Client: The target is a universal stress protein from Natrialbaceae: MPDRVLVALDGSKQSENALAYAVDTFPDATLVCFHAIDPFDSDPEGADAEPLTESWLEGEHERADQLFDRALEAVGVDAERIERETSIGAPAESIVAYAEQEAIDGIVVGSYGRGEASHLKLGSVSEVVVRRAPVPVTVVR

The starting nanobody, numbered sequentially, is: QVQLVETGGGLVQPGGSLRLSCTASGFEKKITHETWYRQAPGKQRELVAVINVINGATNYTDSVRGRFTISRDNTKNMVYLQMNSLKPEDTAVYYCNVGQTRSWGQGTQVTVSS

Predicted structure:
């Protein structure tokens, strides 16, 4: 019986579906809702160059809080079941590192993430997590 | 209570090097990452470097990539910023931070002047 299950959230519908699945599938587990803030992601295609200021990071933390709030409301899960966690770094690496360091018994991710084309195949984050995670991974389609 | 103490700043000439150190104490929860920020006069603090505490992965803002190196000594709970090839625009007060704490230390002044 998993005791603590990490659910990766990135604001996408697929990540909310992952949370809904985890809520239903692991009714007795603590769900660790995890969001990674990547301050060095240059992926709106060279849209770097914005100063990475304290205000910017505060804004990213506020967005993470809003992202968690929306996901919990959309799924209808009680906040008492949820631990919120954010990390600074690349998403897939951060998820794997958290699972290695903390007492995580399982990981639940969506099949693809925010900004990725809707396909039947895995997105980049979920692919890395499936290959590298030290615990069972559930990919929710 | 989290306490952050930055040391190692000073006055150097362009092209010089400094190594900053950060001691963090008062933590009861696990830390997933540590960061260095800097604040130049009249500007907001900006993120300079980040290290993932668990796997050692690092990332840097573009203006310092290739010149600065963040590292950590897990046995001493110390974080370092090695700064090489320093430029006048690196002049700032440098701060470390851990996790998502909103507390700041006093910082350490780095001045690069010819």

Consultant: Every structure and change in binding discussed here is predicted, not measured.

Client: Do N55->S and N59->I, in CDR2, make a better binder than the starting design?

Consultant: No, a poorer one is predicted. Neither design has a reliable pose, so contacts cannot explain why.

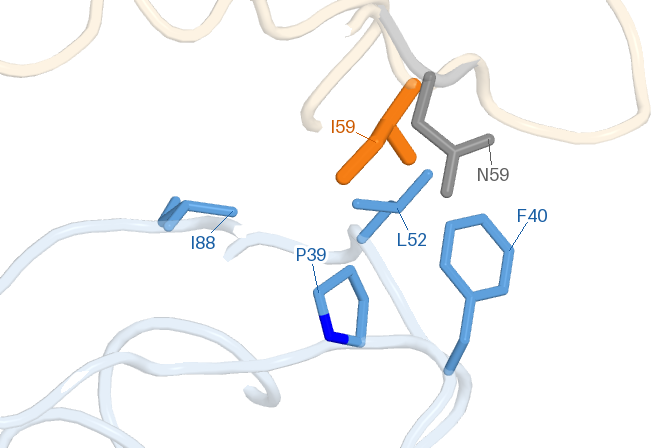
N59->I near target P39, F40, L52 and I88, with the parent overlaid on the variant's pose; old side chains are gray, new ones orange and target residues blue. Here and below, any dashes link polar atoms that lie close in one sampled model; only those that persist from model to model count as bonds in the text.

Client: Are K30->H in CDR1, with I54->L and N59->V in CDR2, likely to make it stickier?

Consultant: No, predicted binding is about unchanged. The pose stays uncertain, and the starting design remains the parent.

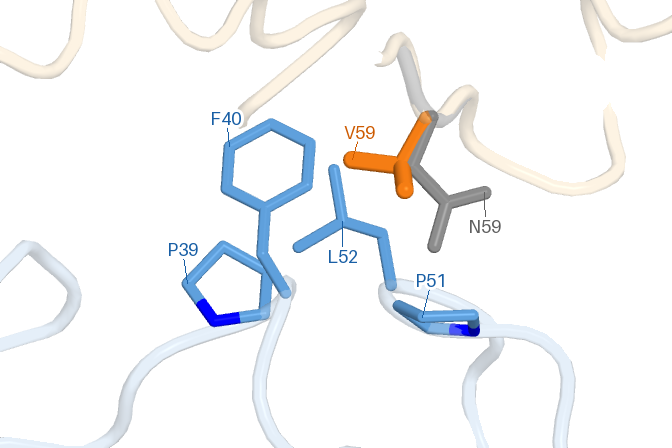
N59->V near target P39, F40, P51 and L52, with the parent overlaid on the variant's pose.

Client: Are T32->H in CDR1 and Q100->Y in CDR3 favourable or unfavourable?

Consultant: Favourable in the prediction, so both carry forward. A credible pose emerges: H32 rests against target Y98, Q101 and E102, hydrogen-bonding to the last two, while Y100 leans on target H61. Both rings offer broad surfaces with polar groups, which may suit these partly polar patches, but neither swap can be credited alone.

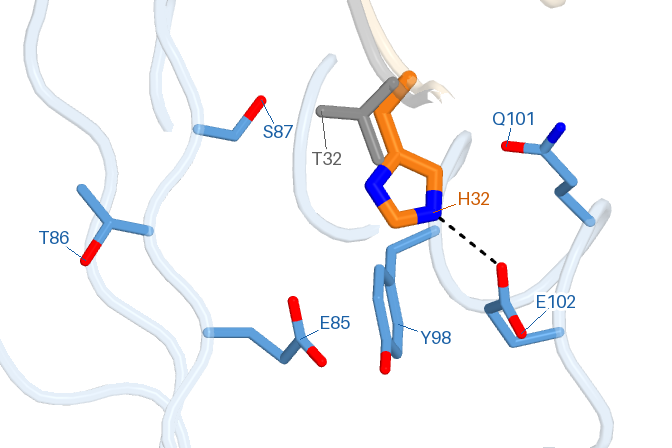
T32->H with target E85, T86, S87, Y98, Q101 and E102.

Client: Does N52->I, in CDR2, give a better binder?

Consultant: Yes, a better one is predicted, and it becomes the parent. N52 only grazes target A97, whereas I52 sits against target E93, and binder I54 gains contact with target E100. Isoleucine probably fits this helix face better, since even glutamate has a nonpolar stem to lean on.

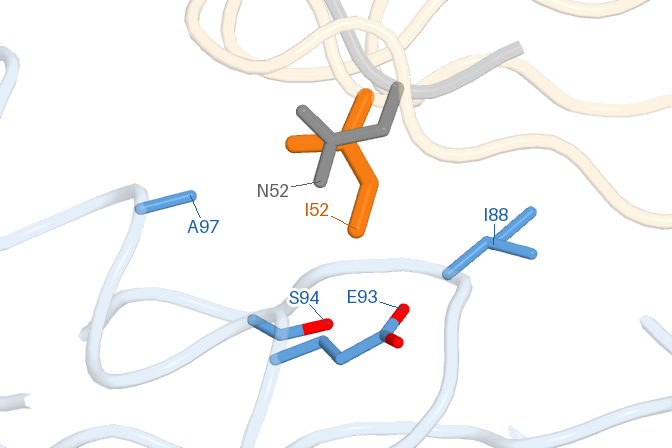
N52->I with target I88, E93, S94 and A97.

Client: Would H33->N in CDR1, with I54->G and A57->F in CDR2, make it stickier?

Consultant: Yes, likely stickier, and all three stay. N33 keeps histidine's hydrogen bond to target S87 and its contact with I88. G54 gives up isoleucine's hold on target A97, E100 and Q101, merely brushing the last. F57 covers target A90 and E93, where alanine hardly reached E93.

Elsewhere, I52 gains target S94 and N55 bonds to the target's E93 backbone, while I31 loses a backbone bond to target Q101. The added aromatic surface may outweigh the losses, though no swap is isolated.

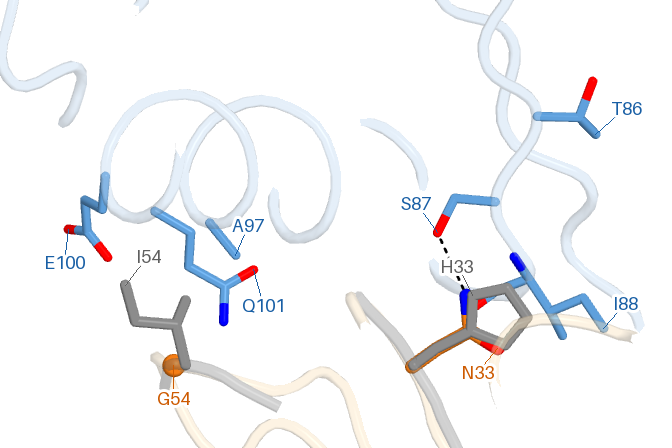
H33->N and I54->G with target T86, S87, I88, A97, E100 and Q101.

Client: Is R102->P, in CDR3, favourable or unfavourable?

Consultant: Neither; it looks neutral in the prediction. Neither residue has a lasting target contact in this pose, so there may be little to lose. The parent keeps R102.

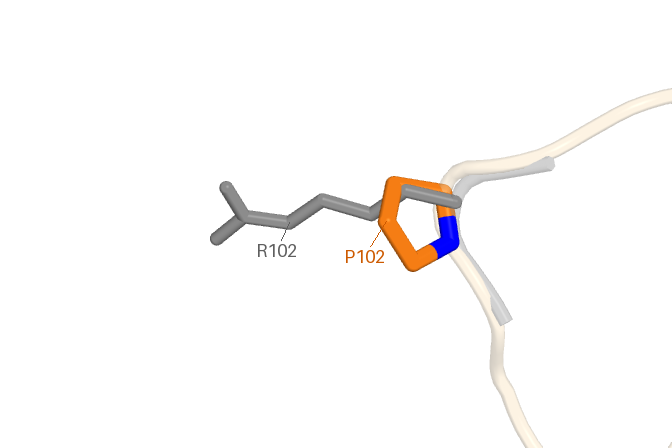
R102->P, with no target residue close enough to draw.

Client: Is the G99->N version, also changed in CDR3, a better binder?

Consultant: Yes, it is predicted to be, and becomes the parent. Neither residue holds the target directly, but neighbouring Y100 now touches and hydrogen-bonds to target E58, while V50 loses target I88. Replacing flexible glycine may settle the loop in a more useful shape.

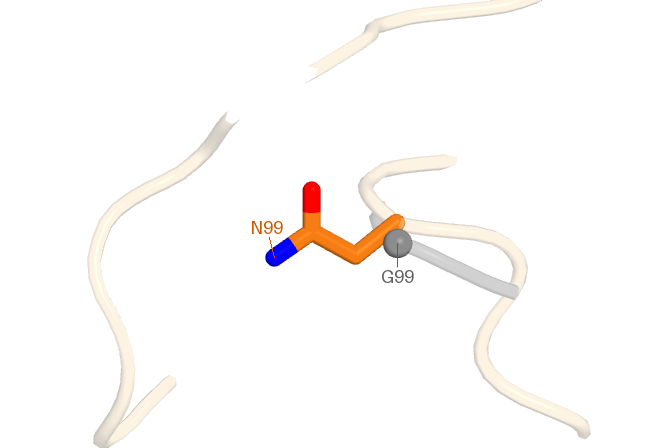
G99->N, with no target residue close enough to draw.

Client: Are N33->I and R102->G likely to make it stickier?

Consultant: No, likely far less sticky, with no reliable pose left. In the parent, N33 bonds to target S87 and touches I88, and R102 now forms a salt bridge with target E58. Isoleucine's side chain cannot hydrogen-bond and glycine has no charge, so either loss could matter.

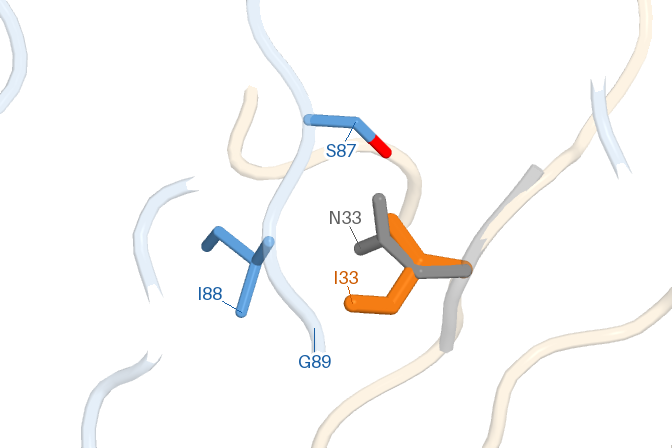
N33->I near target S87, I88 and G89, with the variant overlaid on the parent's pose.

Client: How do you rate V53->L and G54->P in CDR2, together with R102->I?

Consultant: Strongly unfavourable for predicted binding. L53 keeps valine's backbone bond to target Q101, P54 adds contact with target A97, E100 and Q101, and binder K30 and I31 gain contacts with Q101. However, I102 loses the salt bridge to target E58, Y100 lets go of E58, and N55 loses its bond to the target's E93 backbone. The extra contact apparently cannot replace those polar links.

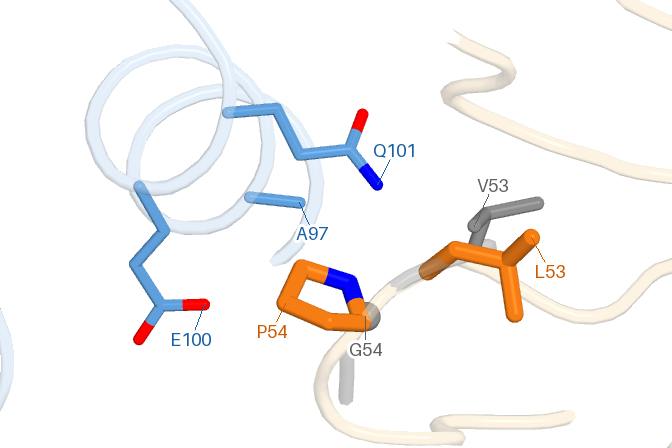
V53->L and G54->P with target A97, E100 and Q101.

Client: Do K30->M, N33->Y and F57->Y make a better binder?

Consultant: No, a far poorer one is predicted, in a different pose. K30's bond to the target's Q101 backbone gives way to M30 lying across A97, Y98, Q101 and E102. Y33 trades target S87 for L57 and H61, keeping I88, and Y57 moves from target A90 and E93 to F40. Tyrosine may be too bulky at 33 for the parent's arrangement, but the swaps cannot be separated.

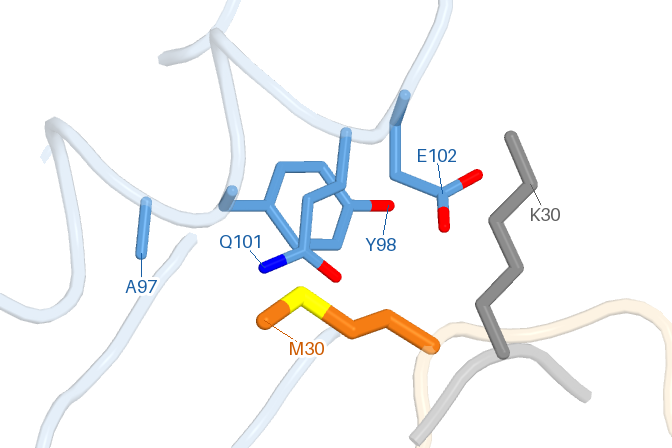
K30->M with target A97, Y98, Q101 and E102.

Client: Would Y100->R and R102->K make it stickier?

Consultant: No, likely much less sticky. Y100 nestles among target L57, E58, H61 and I88. R100 forms a salt bridge with E58, bonds to H61 and still touches I88, but loses L57. K102 keeps arginine's charge yet has no lasting contact. Positive charge alone seems insufficient here; shape and reach probably matter too.

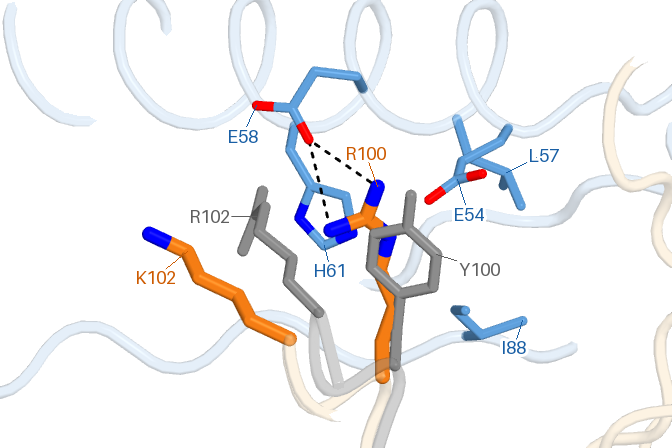
Y100->R and R102->K with target E54, L57, E58, H61 and I88.

Client: Is Y100->G on its own favourable or unfavourable?

Consultant: Strongly unfavourable, by prediction. Glycine only skims target H61 and I88 and loses L57 and E58, while framework Y37 also loses target L57. This lone swap points to tyrosine as an anchor, its ring filling the site and its hydroxyl able to bond to E58.

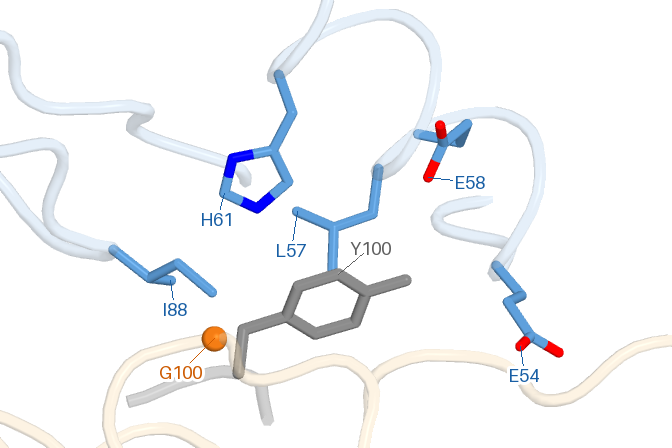
Y100->G with target E54, L57, E58, H61 and I88.

Client: Does N59->F give a better binder?

Consultant: No, a much poorer one is predicted. N59 lies against target F40, and with phenylalanine there is no dependable pose. Pairing two rings sounds attractive, but there may be too little room.

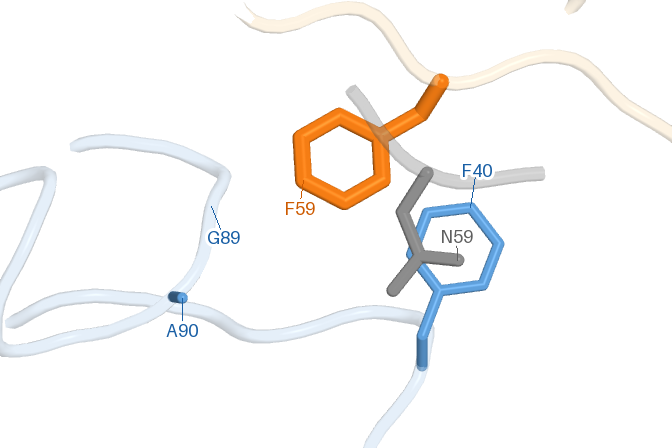
N59->F near target F40, G89 and A90.

Client: Are N33->S, V53->R and R102->Q likely to make it stickier?

Consultant: No, likely far less sticky. The shorter S33 hardly reaches target S87 and I88. R53 touches target Q101 but lacks valine's backbone bond, and uncharged Q102 loses target E58. Y100 also loses E58, and H32 no longer rests on target Q101. Several links weaken together, so no single swap takes the blame.

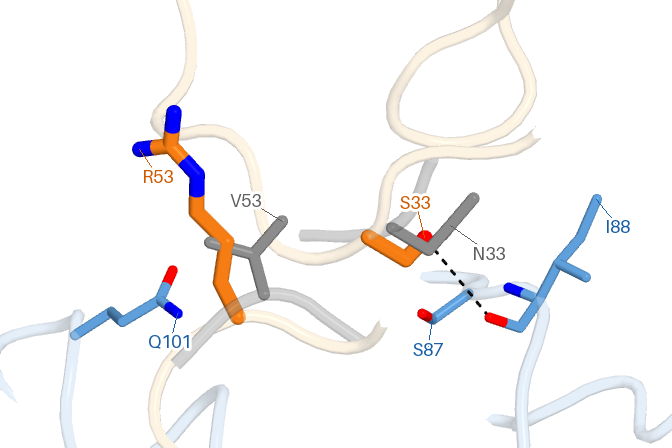
N33->S and V53->R with target S87, I88 and Q101.

Client: Is K30->Y favourable or unfavourable?

Consultant: Unfavourable in the prediction, so the parent stays. Tyrosine lies against target Q101 but forfeits lysine's hydrogen bond to that backbone, and H32 stops resting on Q101. The ring seems a poor trade for both.

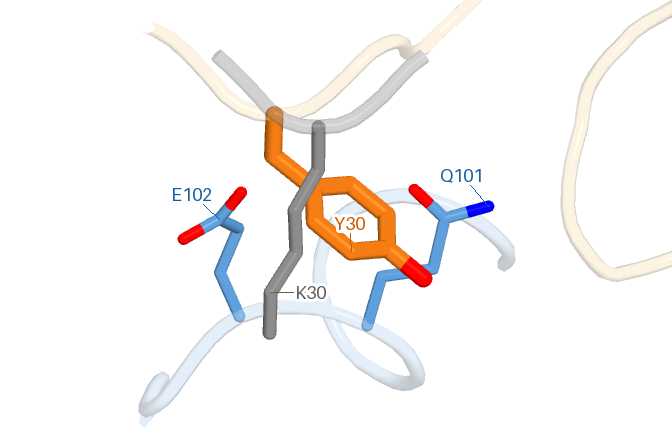
K30->Y with target Q101 and E102.

Client: Which design comes out best overall?

Consultant: The parent from the G99->N step, carrying T32->H, H33->N, N52->I, I54->G, A57->F, G99->N and Q100->Y. It has a confident modelled interface and is predicted to bind far better than the start: QVQLVETGGGLVQPGGSLRLSCTASGFEKKIHNETWYRQAPGKQRELVAVIIVGNGFTNYTDSVRGRFTISRDNTKNMVYLQMNSLKPEDTAVYYCNVNYTRSWGQGTQVTVSS

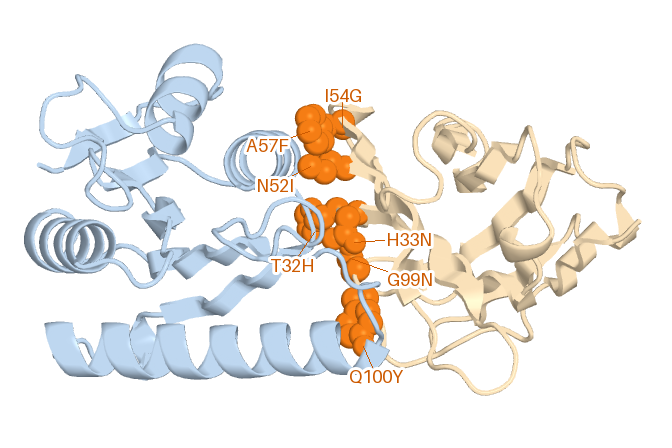
The final complex, with the target pale blue, the binder pale orange and side chains that differ from the start as orange spheres.

Client: What does this target want from a binder?

Consultant: The predictions favour tyrosine at binder position 100, among target L57, E58, H61 and I88, supported by N99 and by R102 pairing with E58. They favour hydrogen-bonding side chains in CDR1: K30 and H32 around target Q101 and E102, and a compact N33 at target S87. In CDR2, nonpolar I52 and F57 suit the surface around target E93, though F57, like H32 and N33, arrives only alongside other swaps.

The framework also contributes, though no step varies it: Y37 meets target L57, Q44 and R45 engage target T53 to S55, and L47 covers target P39 and F40.

The predictions argue against stripping the ring from position 100, putting phenylalanine at 59 or tyrosine at 30, and combinations that trade established hydrogen bonds and salt bridges for extra bulk.